# Binder variants against a WXG100-family protein from Kineococcus

The target was a WXG100 family type VII secretion target from Kineococcus; the sequence below may be one domain of it. The surface covered by the binder is mostly helical and greasy. Val, Leu, Ile and Phe side chains run along it, with Trp43 in a loop and Trp58 on a helix, while Arg64, Glu71 and Glu28 add charge at its edges. All structures and outcomes here are computed predictions; nothing was measured.

Target sequence: MSRFEVDSDRVAAASQVVQASVQTLGGEAEALMRHLLDLEAVWKGSAATGFQALSASWRSTMERVRVNLEEIQRVLAAAGQQYAEVEAANARMFAG

The binder was a 93-residue helical minibinder. In the starting model, its helix 1 lay along target residues from Ile72 to Trp43, with Leu6, Leu13, Ile16, Met20 and Leu24 facing the target. Helix 2 added Phe39, Leu42 and Phe46. This design was the first parent.

Starting binder sequence: HALPELIRNFRELREISKGMARILRDALPPEHHGLVDEFEALFDKFKDAVNELEREGTPPALLDALNLAIDKPRAHRKVVIRRIENLKAEQAA

A model of the two together, with the target as the first chain:
Amino acid sequence: MSRFEVDSDRVAAASQVVQASVQTLGGEAEALMRHLLDLEAVWKGSAATGFQALSASWRSTMERVRVNLEEIQRVLAAAGQQYAEVEAANARMFAG
Amino acid sequence: HALPELIRNFRELREISKGMARILRDALPPEHHGLVDEFEALFDKFKDAVNELEREGTPPALLDALNLAIDKPRAHRKVVIRRIENLKAEQAA
Repeated sequence: MSRFEVDSDRVAAASQVVQASVQTLGGEAEALMRHLLDLEAVWKGSAATGFQALSASWRSTMERVRVNLEEIQRVLAAAGQQYAEVEAANARMFAG
Repeated sequence: HALPELIRNFRELREISKGMARILRDALPPEHHGLVDEFEALFDKFKDAVNELEREGTPPALLDALNLAIDKPRAHRKVVIRRIENLKAEQAA
């Protein structure tokens, strides 16, 4: 049994991939939402209001996602640094 | 608490995106439905990412997430150690 196996690096890597995807999707979605709102002349009735309400909720939820990912990445980076110190100490002990 | 909250917020984001796609398809004339298709394609990426994180959100799945992320870019413990050594070299400089 190894207590030195680091489970956090895989979650950190997965988190970075998801964060990059979220940033890309966020930027593309914002551009699409702005373009669609600029087509105001083609919007029918209350649909624009409903879309604007959902886009506001979407932005708020995306912001919460971004904050969660940053928090996870910060915690995993701290854990990874502690793991690096243990691995370095072990490597010096076995090499020397 | 950050990982369960992240999965919850991703689920909410996915549901909001579905609602937005419905409004777009109902509100826009057919010549603009290509934009709806683009938005649905973005939603598919969210759906895939959320499914991966939901699978990873349990204690056993956390270990599998770590293995999966490392394995796809030729990830093993050696890759983790190399990253750690690189970070130390950058900090020492």

## 1. L28I/F46Y/L66F

Three mutations were made together. Binder Leu28, in the loop after helix 1, packed against target Trp43. Phe46 on helix 2 sat against target Leu25 and Met62, and Leu66 on helix 3 made only marginal contact with target Val11.

On the matter of L28I/F46Y/L66F, binding was predicted to suffer, and the parent was kept. The variant's pose was too uncertain to read new contacts. Tyrosine's hydroxyl may have suited the greasy spot around Leu25 and Met62 poorly, but the three changes cannot be separated.

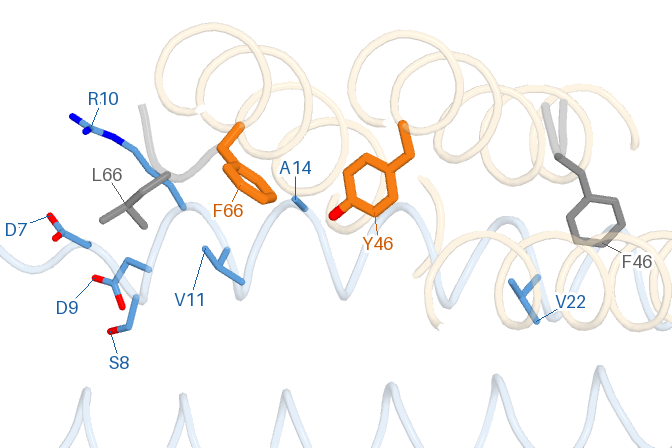
F46Y and L66F laid onto the earlier design's pose, near target Val11, Val22 and neighboring residues; old side chains are gray, new ones orange and the target's residues blue. Each close-up shows one of several predicted models, with close polar atoms joined by dashes; some don't hold up in repeat predictions, and the text doesn't count them.

## 2. L24R

Binder Leu24, near the end of helix 1, packed among target Leu36, Trp43 and Phe51.

With L24R in place, binding to the target was predicted to be far weaker than for the parent, which stayed. No reliable pose emerged. The likely reason is charge: arginine replaced a greasy side chain in a pocket lined by leucine and aromatic rings.

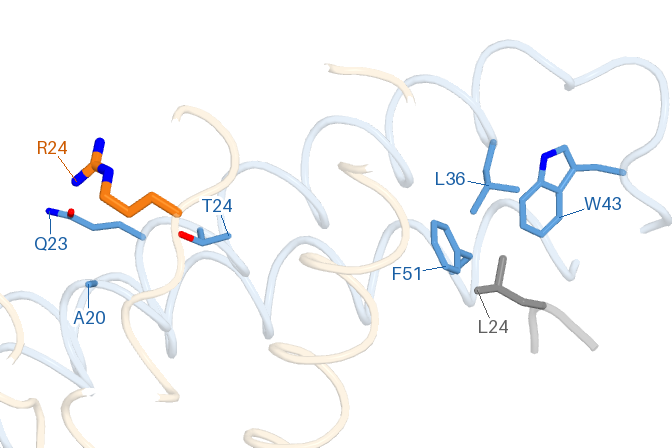
L24R laid onto the earlier design's pose, with target Leu36, Trp43 and Phe51 among the residues drawn.

## 3. F39Y

Binder Phe39, on helix 2, packed against target Leu32.

The F39Y variant's grip on the target was predicted to be looser than before, so the parent was unchanged. The model gave no dependable placement for Tyr39. The ring was retained, so the added polar hydroxyl beside a leucine is the likelier problem.

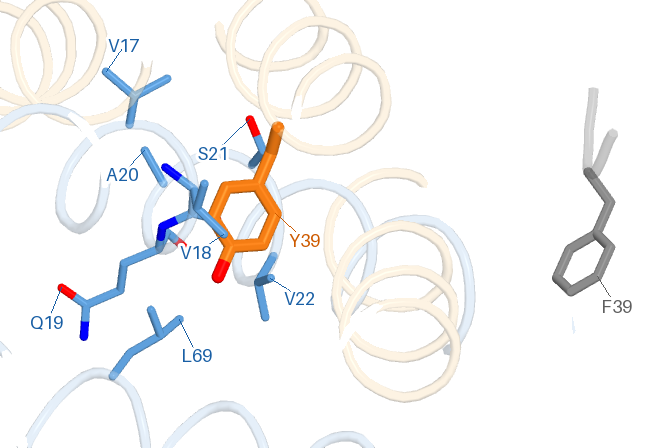
F39Y laid onto the earlier design's pose, with target Val18, Val22 and Leu69 among the residues drawn.

## 4. E12A

Binder Glu12, on helix 1, hydrogen-bonded to target Thr61, packed on it, and formed a salt bridge with target Arg64.

On the matter of E12A, binding was predicted to be essentially unaffected, and the parent was retained. The pose shifted, and Ala12 kept only a faint contact with Thr61. The salt bridge was gone at little predicted cost, perhaps because such a polar contact can be replaced by water.

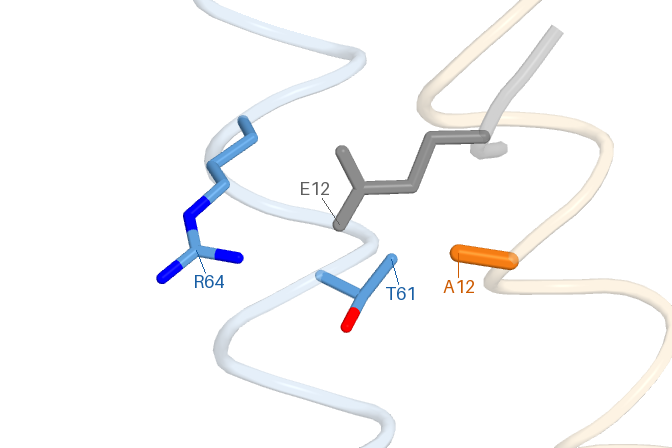
E12A, with target Thr61 and Arg64.

## 5. L53I

Binder Leu53, on helix 2, only grazed target Val18.

With L53I in place, binding to the target was predicted to be about the same as for the parent, which was kept. Ile53 still grazed Val18. The pose moved a little, and the backbone of binder Ala27 gained a hydrogen bond with the backbone of target Lys44. Leucine and isoleucine are equally greasy and similar in size, which fits the small effect.

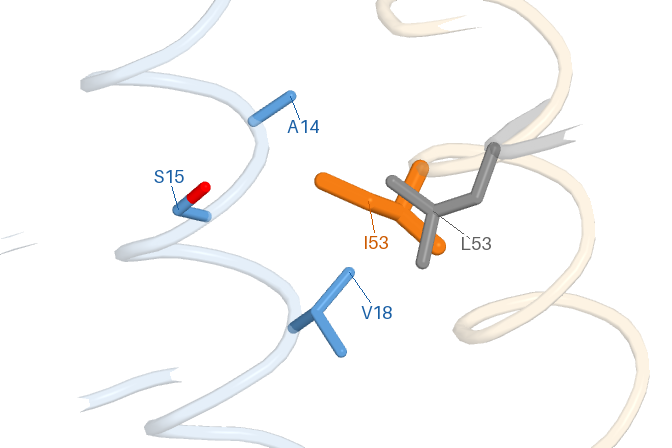
L53I, with target Ala14, Ser15 and Val18.

## 6. I16V/L35I/I84V

Binder Ile16, on helix 1, packed on target Leu54, Ser57 and Trp58. Leu35 on helix 2 lightly touched target His35, and Ile84 on helix 4 packed on target Tyr83. All three were changed at once.

The I16V/L35I/I84V variant's grip on the target was predicted to be looser than before, leaving the parent in place. Its contacts could not be assigned with confidence. Two of the mutations trimmed a greasy side chain, which may have cost packing, but the trial does not show which change mattered.

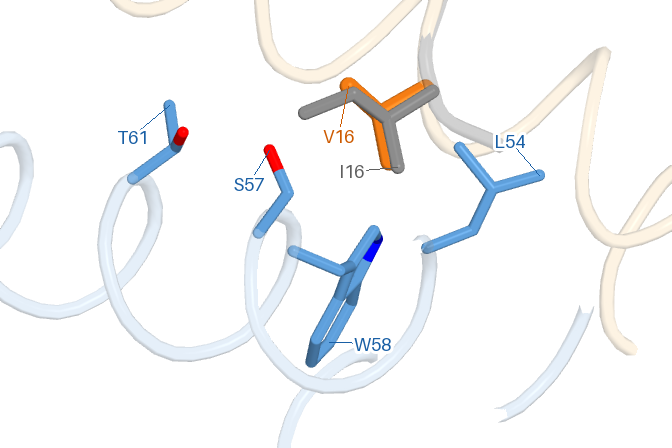
I16V, with target Leu54, Ser57, Trp58 and Thr61.

## 7. A2G/E5I/F10D

These mutations all fell on helix 1. Binder Ala2 packed on target Glu71 and Ile72, Glu5 on target Asn68, and Phe10 on target Val65.

On the matter of A2G/E5I/F10D, binding was predicted to suffer badly, and the parent stood. The variant had no trustworthy pose. Aspartate in place of a phenylalanine that met Val65 is a plausible contributor, though the set does not isolate it.

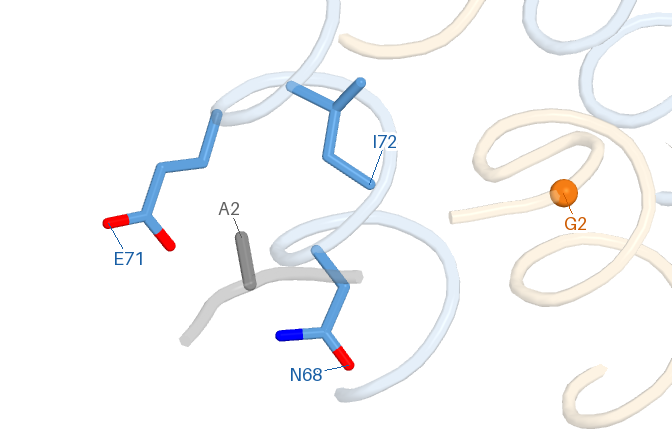
A2G laid onto the earlier design's pose, with target Asn68, Glu71 and Ile72.

## 8. F46A

Here binder Phe46 was changed alone. It packed on target Leu25 and Met62.

With F46A in place, binding to the target was predicted to be weaker than for the parent, which was kept. The model could not place the variant firmly. Alanine is much smaller than phenylalanine, so lost greasy packing is the probable cause.

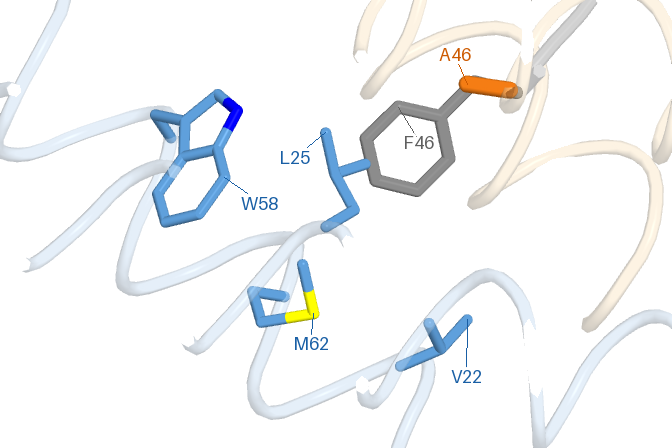
F46A, with target Val22, Leu25, Trp58 and Met62.

## 9. A27G

Binder Ala27, close to the end of helix 1, packed on target Trp43.

The A27G variant's grip on the target was predicted to be tighter than before, and it became the new parent. The pose shifted, yet Gly27 met Trp43 less closely than alanine had. The listed contacts therefore do not explain the gain; glycine's extra backbone freedom is one possibility.

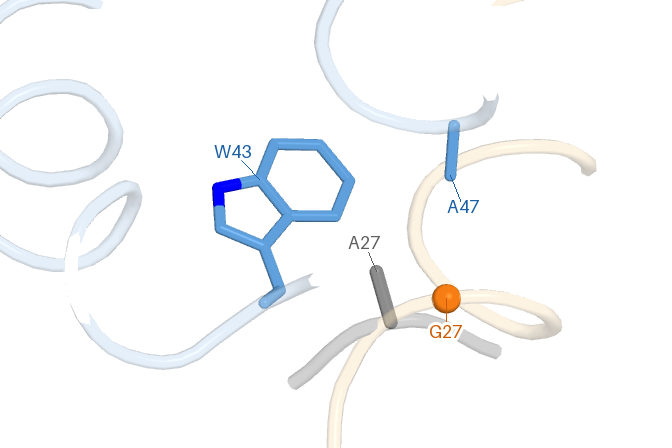
A27G, with target Trp43 and Ala47.

## 10. L24Y/K45N/L62E

In the new parent, binder Leu24 packed on target Trp43 and Phe51. Lys45 on helix 2 lay loosely near target Thr24 and Glu28, and Leu62 on helix 3 packed on target Val11.

On the matter of L24Y/K45N/L62E, binding was predicted to suffer heavily, so the A27G design remained the parent. The new side chains had no confident positions. A charged glutamate facing Val11 and a bulkier, more polar residue at 24 could both have hurt; their shares are unknown.

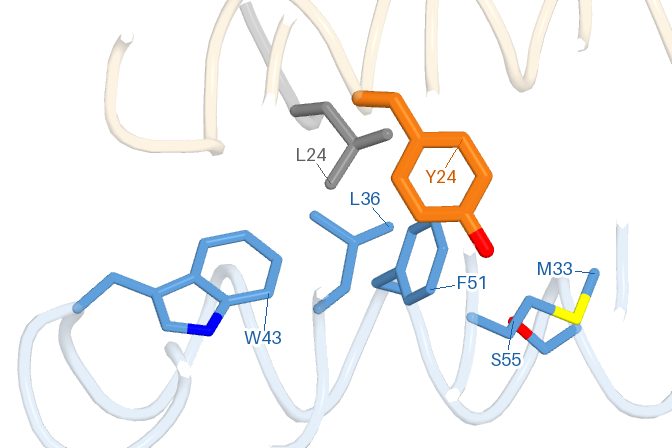
L24Y laid onto the earlier design's pose, with target Leu36, Trp43 and Phe51 among the residues drawn.

## 11. E5H/E12P/I16F

Three helix 1 positions changed. Binder Glu5 lay near target Glu71, a like charge. Glu12 packed on target Thr61 and paired with target Arg64, while Ile16 packed on target Leu54, Ser57 and Trp58.

With E5H/E12P/I16F in place, binding to the target was predicted to be far weaker than for the parent, which was retained. No pose was reliable enough to describe. Proline commonly disrupts helices, so E12P is a suspect, but the effects were not separated.

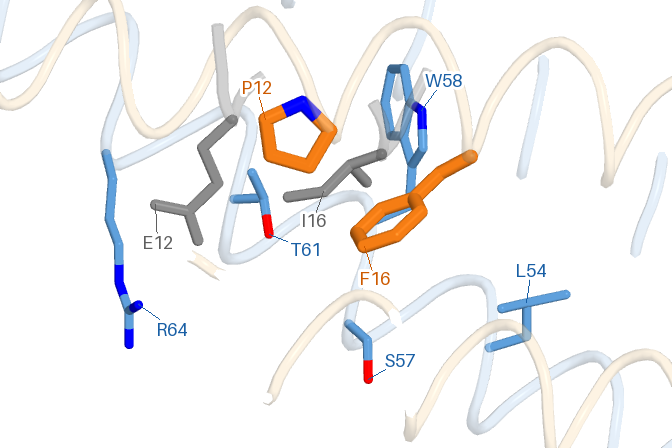
I16F and E12P, with target Leu54, Ser57, Trp58, Thr61 and Arg64.

## 12. E12D/L35Y/R77H

Binder Glu12 made the same contacts with target Thr61 and Arg64. Leu35 packed on target His35, and Arg77 on helix 4 had no steady target contact.

The E12D/L35Y/R77H variant's grip on the target was predicted to be much looser than before, and the parent was unchanged. The pose was again unresolved. Replacing Leu35 with a larger, more polar tyrosine may have disturbed the packing, but this remains a guess within a triple change.

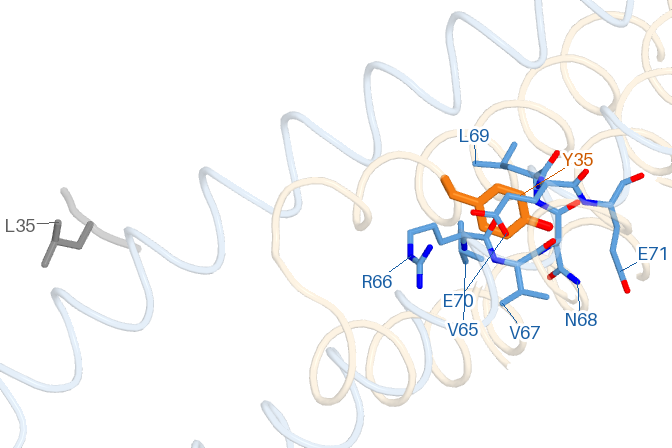
L35Y laid onto the earlier design's pose, with target Val65, Asn68, Leu69 and Glu71 among the residues drawn.

## 13. E12Y/L24V/R83H

Binder Glu12 again met target Thr61 and Arg64, and Leu24 packed on target Trp43 and Phe51. Arg83, on helix 4, had no steady target contact.

On the matter of E12Y/L24V/R83H, binding was predicted to suffer, and the parent was kept. In the shifted pose, Tyr12 still packed on Thr61 but lost the salt bridge with Arg64. Val24 kept Phe51 but not Trp43, and His83 touched nothing steadily. Binder Asn9 also lost its hydrogen bond to Arg64. Valine's smaller size may account for the lost Trp43 contact, though not necessarily for the whole outcome.

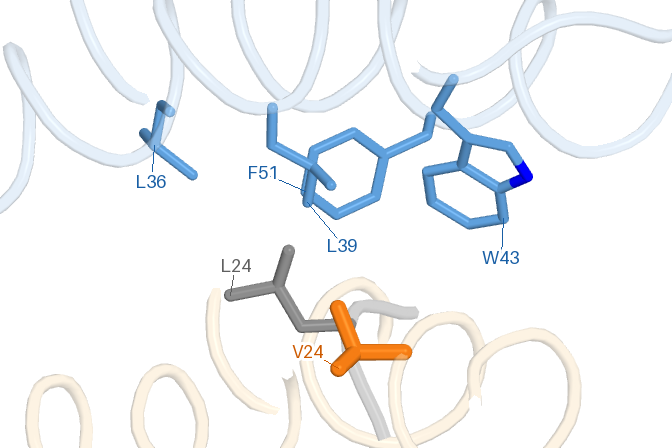
L24V, with target Leu36, Leu39, Trp43 and Phe51.

## 14. F39W/A49G/K88E

Binder Phe39 packed on target Leu32. Ala49, also on helix 2, grazed target Val17, and Lys88 on helix 4 had no steady target contact.

With F39W/A49G/K88E in place, binding to the target was predicted to be far stronger than for the parent, and this variant took over as parent. Trp39 now packed on target His35, Leu39 and Trp58. Gly49 grazed target Leu25, and Glu88 stayed clear of the target. Elsewhere, binder Leu28 gained packing on target Val42, and Phe46 on target Ala29 and Val65. Tryptophan's larger aromatic surface probably helped, but the gain belongs to the trio until the mutations are tested singly.

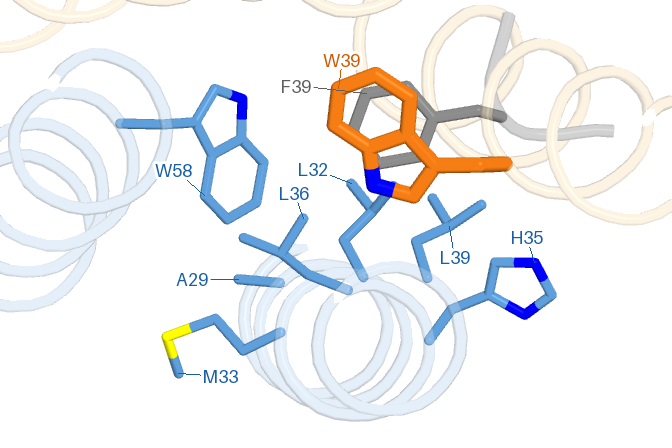
F39W, with target Leu32, His35, Leu39 and Trp58 among the residues drawn.

## 15. L24Q

In this parent, binder Leu24 packed on target Leu39, Trp43 and Phe51.

The L24Q variant's grip on the target was predicted to be far looser than before, so the parent stayed. Gln24 kept only a slight contact with Phe51. Binder Ile16 also lost its packing on target Leu54, and Phe46 its packing on target Val65. A polar amide is a poor substitute for leucine among greasy and aromatic neighbors.

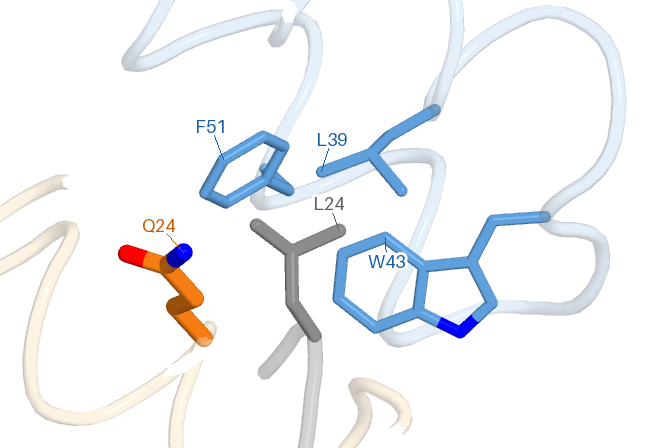
L24Q, with target Leu39, Trp43 and Phe51.

## 16. L13T/W39N/A69R

Binder Leu13, on helix 1, packed on target Trp58, Thr61 and Met62. Trp39 packed on target His35, Leu39 and Trp58, and Ala69 on helix 3 had no steady target contact.

On the matter of L13T/W39N/A69R, binding was predicted to suffer severely, and the parent was kept. The model offered no confident pose. Two greasy contact residues had become smaller and more polar, a likely cause, though their separate effects are unknown.

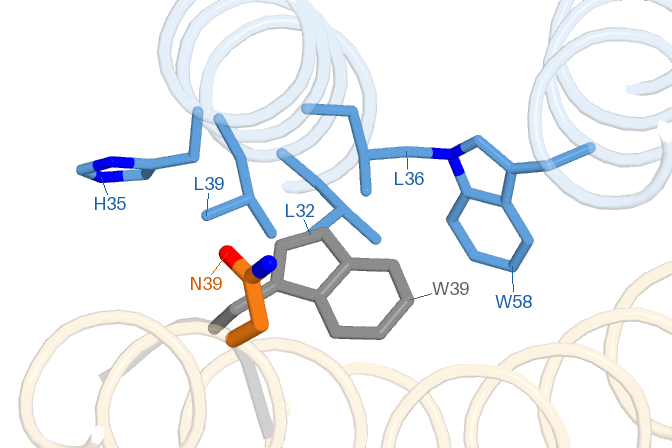
W39N, with target Leu32, His35, Leu39 and Trp58 among the residues drawn.

## The final design

The overall best was the variant from trial 14, carrying A27G, F39W, A49G and K88E. It was predicted to bind far better than the starting design, with a confidently modelled interface.

Final binder sequence: HALPELIRNFRELREISKGMARILRDGLPPEHHGLVDEWEALFDKFKDGVNELEREGTPPALLDALNLAIDKPRAHRKVVIRRIENLEAEQAA

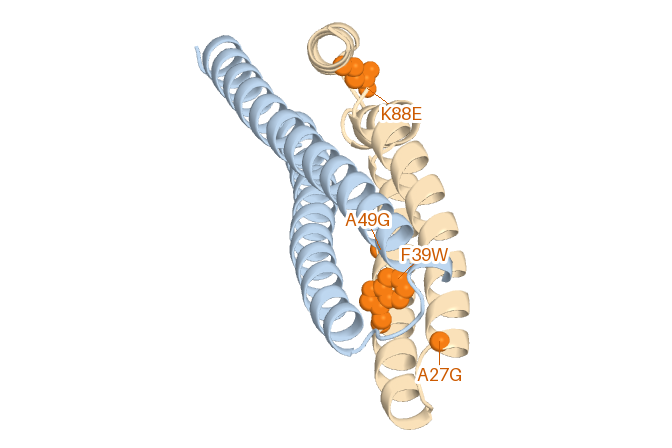
The whole final complex, with the target pale blue, the binder pale orange and the side chains that differ from the start shown as orange spheres.

## What this target wants from a binder

The predictions favor a greasy helix 1 laid along the target's own helices. Binder Leu24 was the clearest anchor: arginine and glutamine each ranked far worse alone, and tyrosine and valine fell within losing combinations. Leucine is the favored choice beside target Trp43 and Phe51. Leu13 and Ile16 also meet target Trp58 and are best left greasy, though their replacements were tested only in groups.

On helix 2, position 46 favors phenylalanine, since alanine alone ranked worse. Position 39 appears to favor a broad aromatic residue. Tyrosine alone ranked worse than phenylalanine, while tryptophan came with a large predicted gain shared with two other mutations. At position 27, glycine was favored over alanine, for reasons the contacts leave open.

Polar contacts seem less decisive. The Glu12 pairing with target Arg64 could be lost to alanine with little predicted change, although proline, aspartate and tyrosine there all appeared in losing combinations. The main thing to avoid is placing charged or polar side chains against the target's leucines and aromatic rings.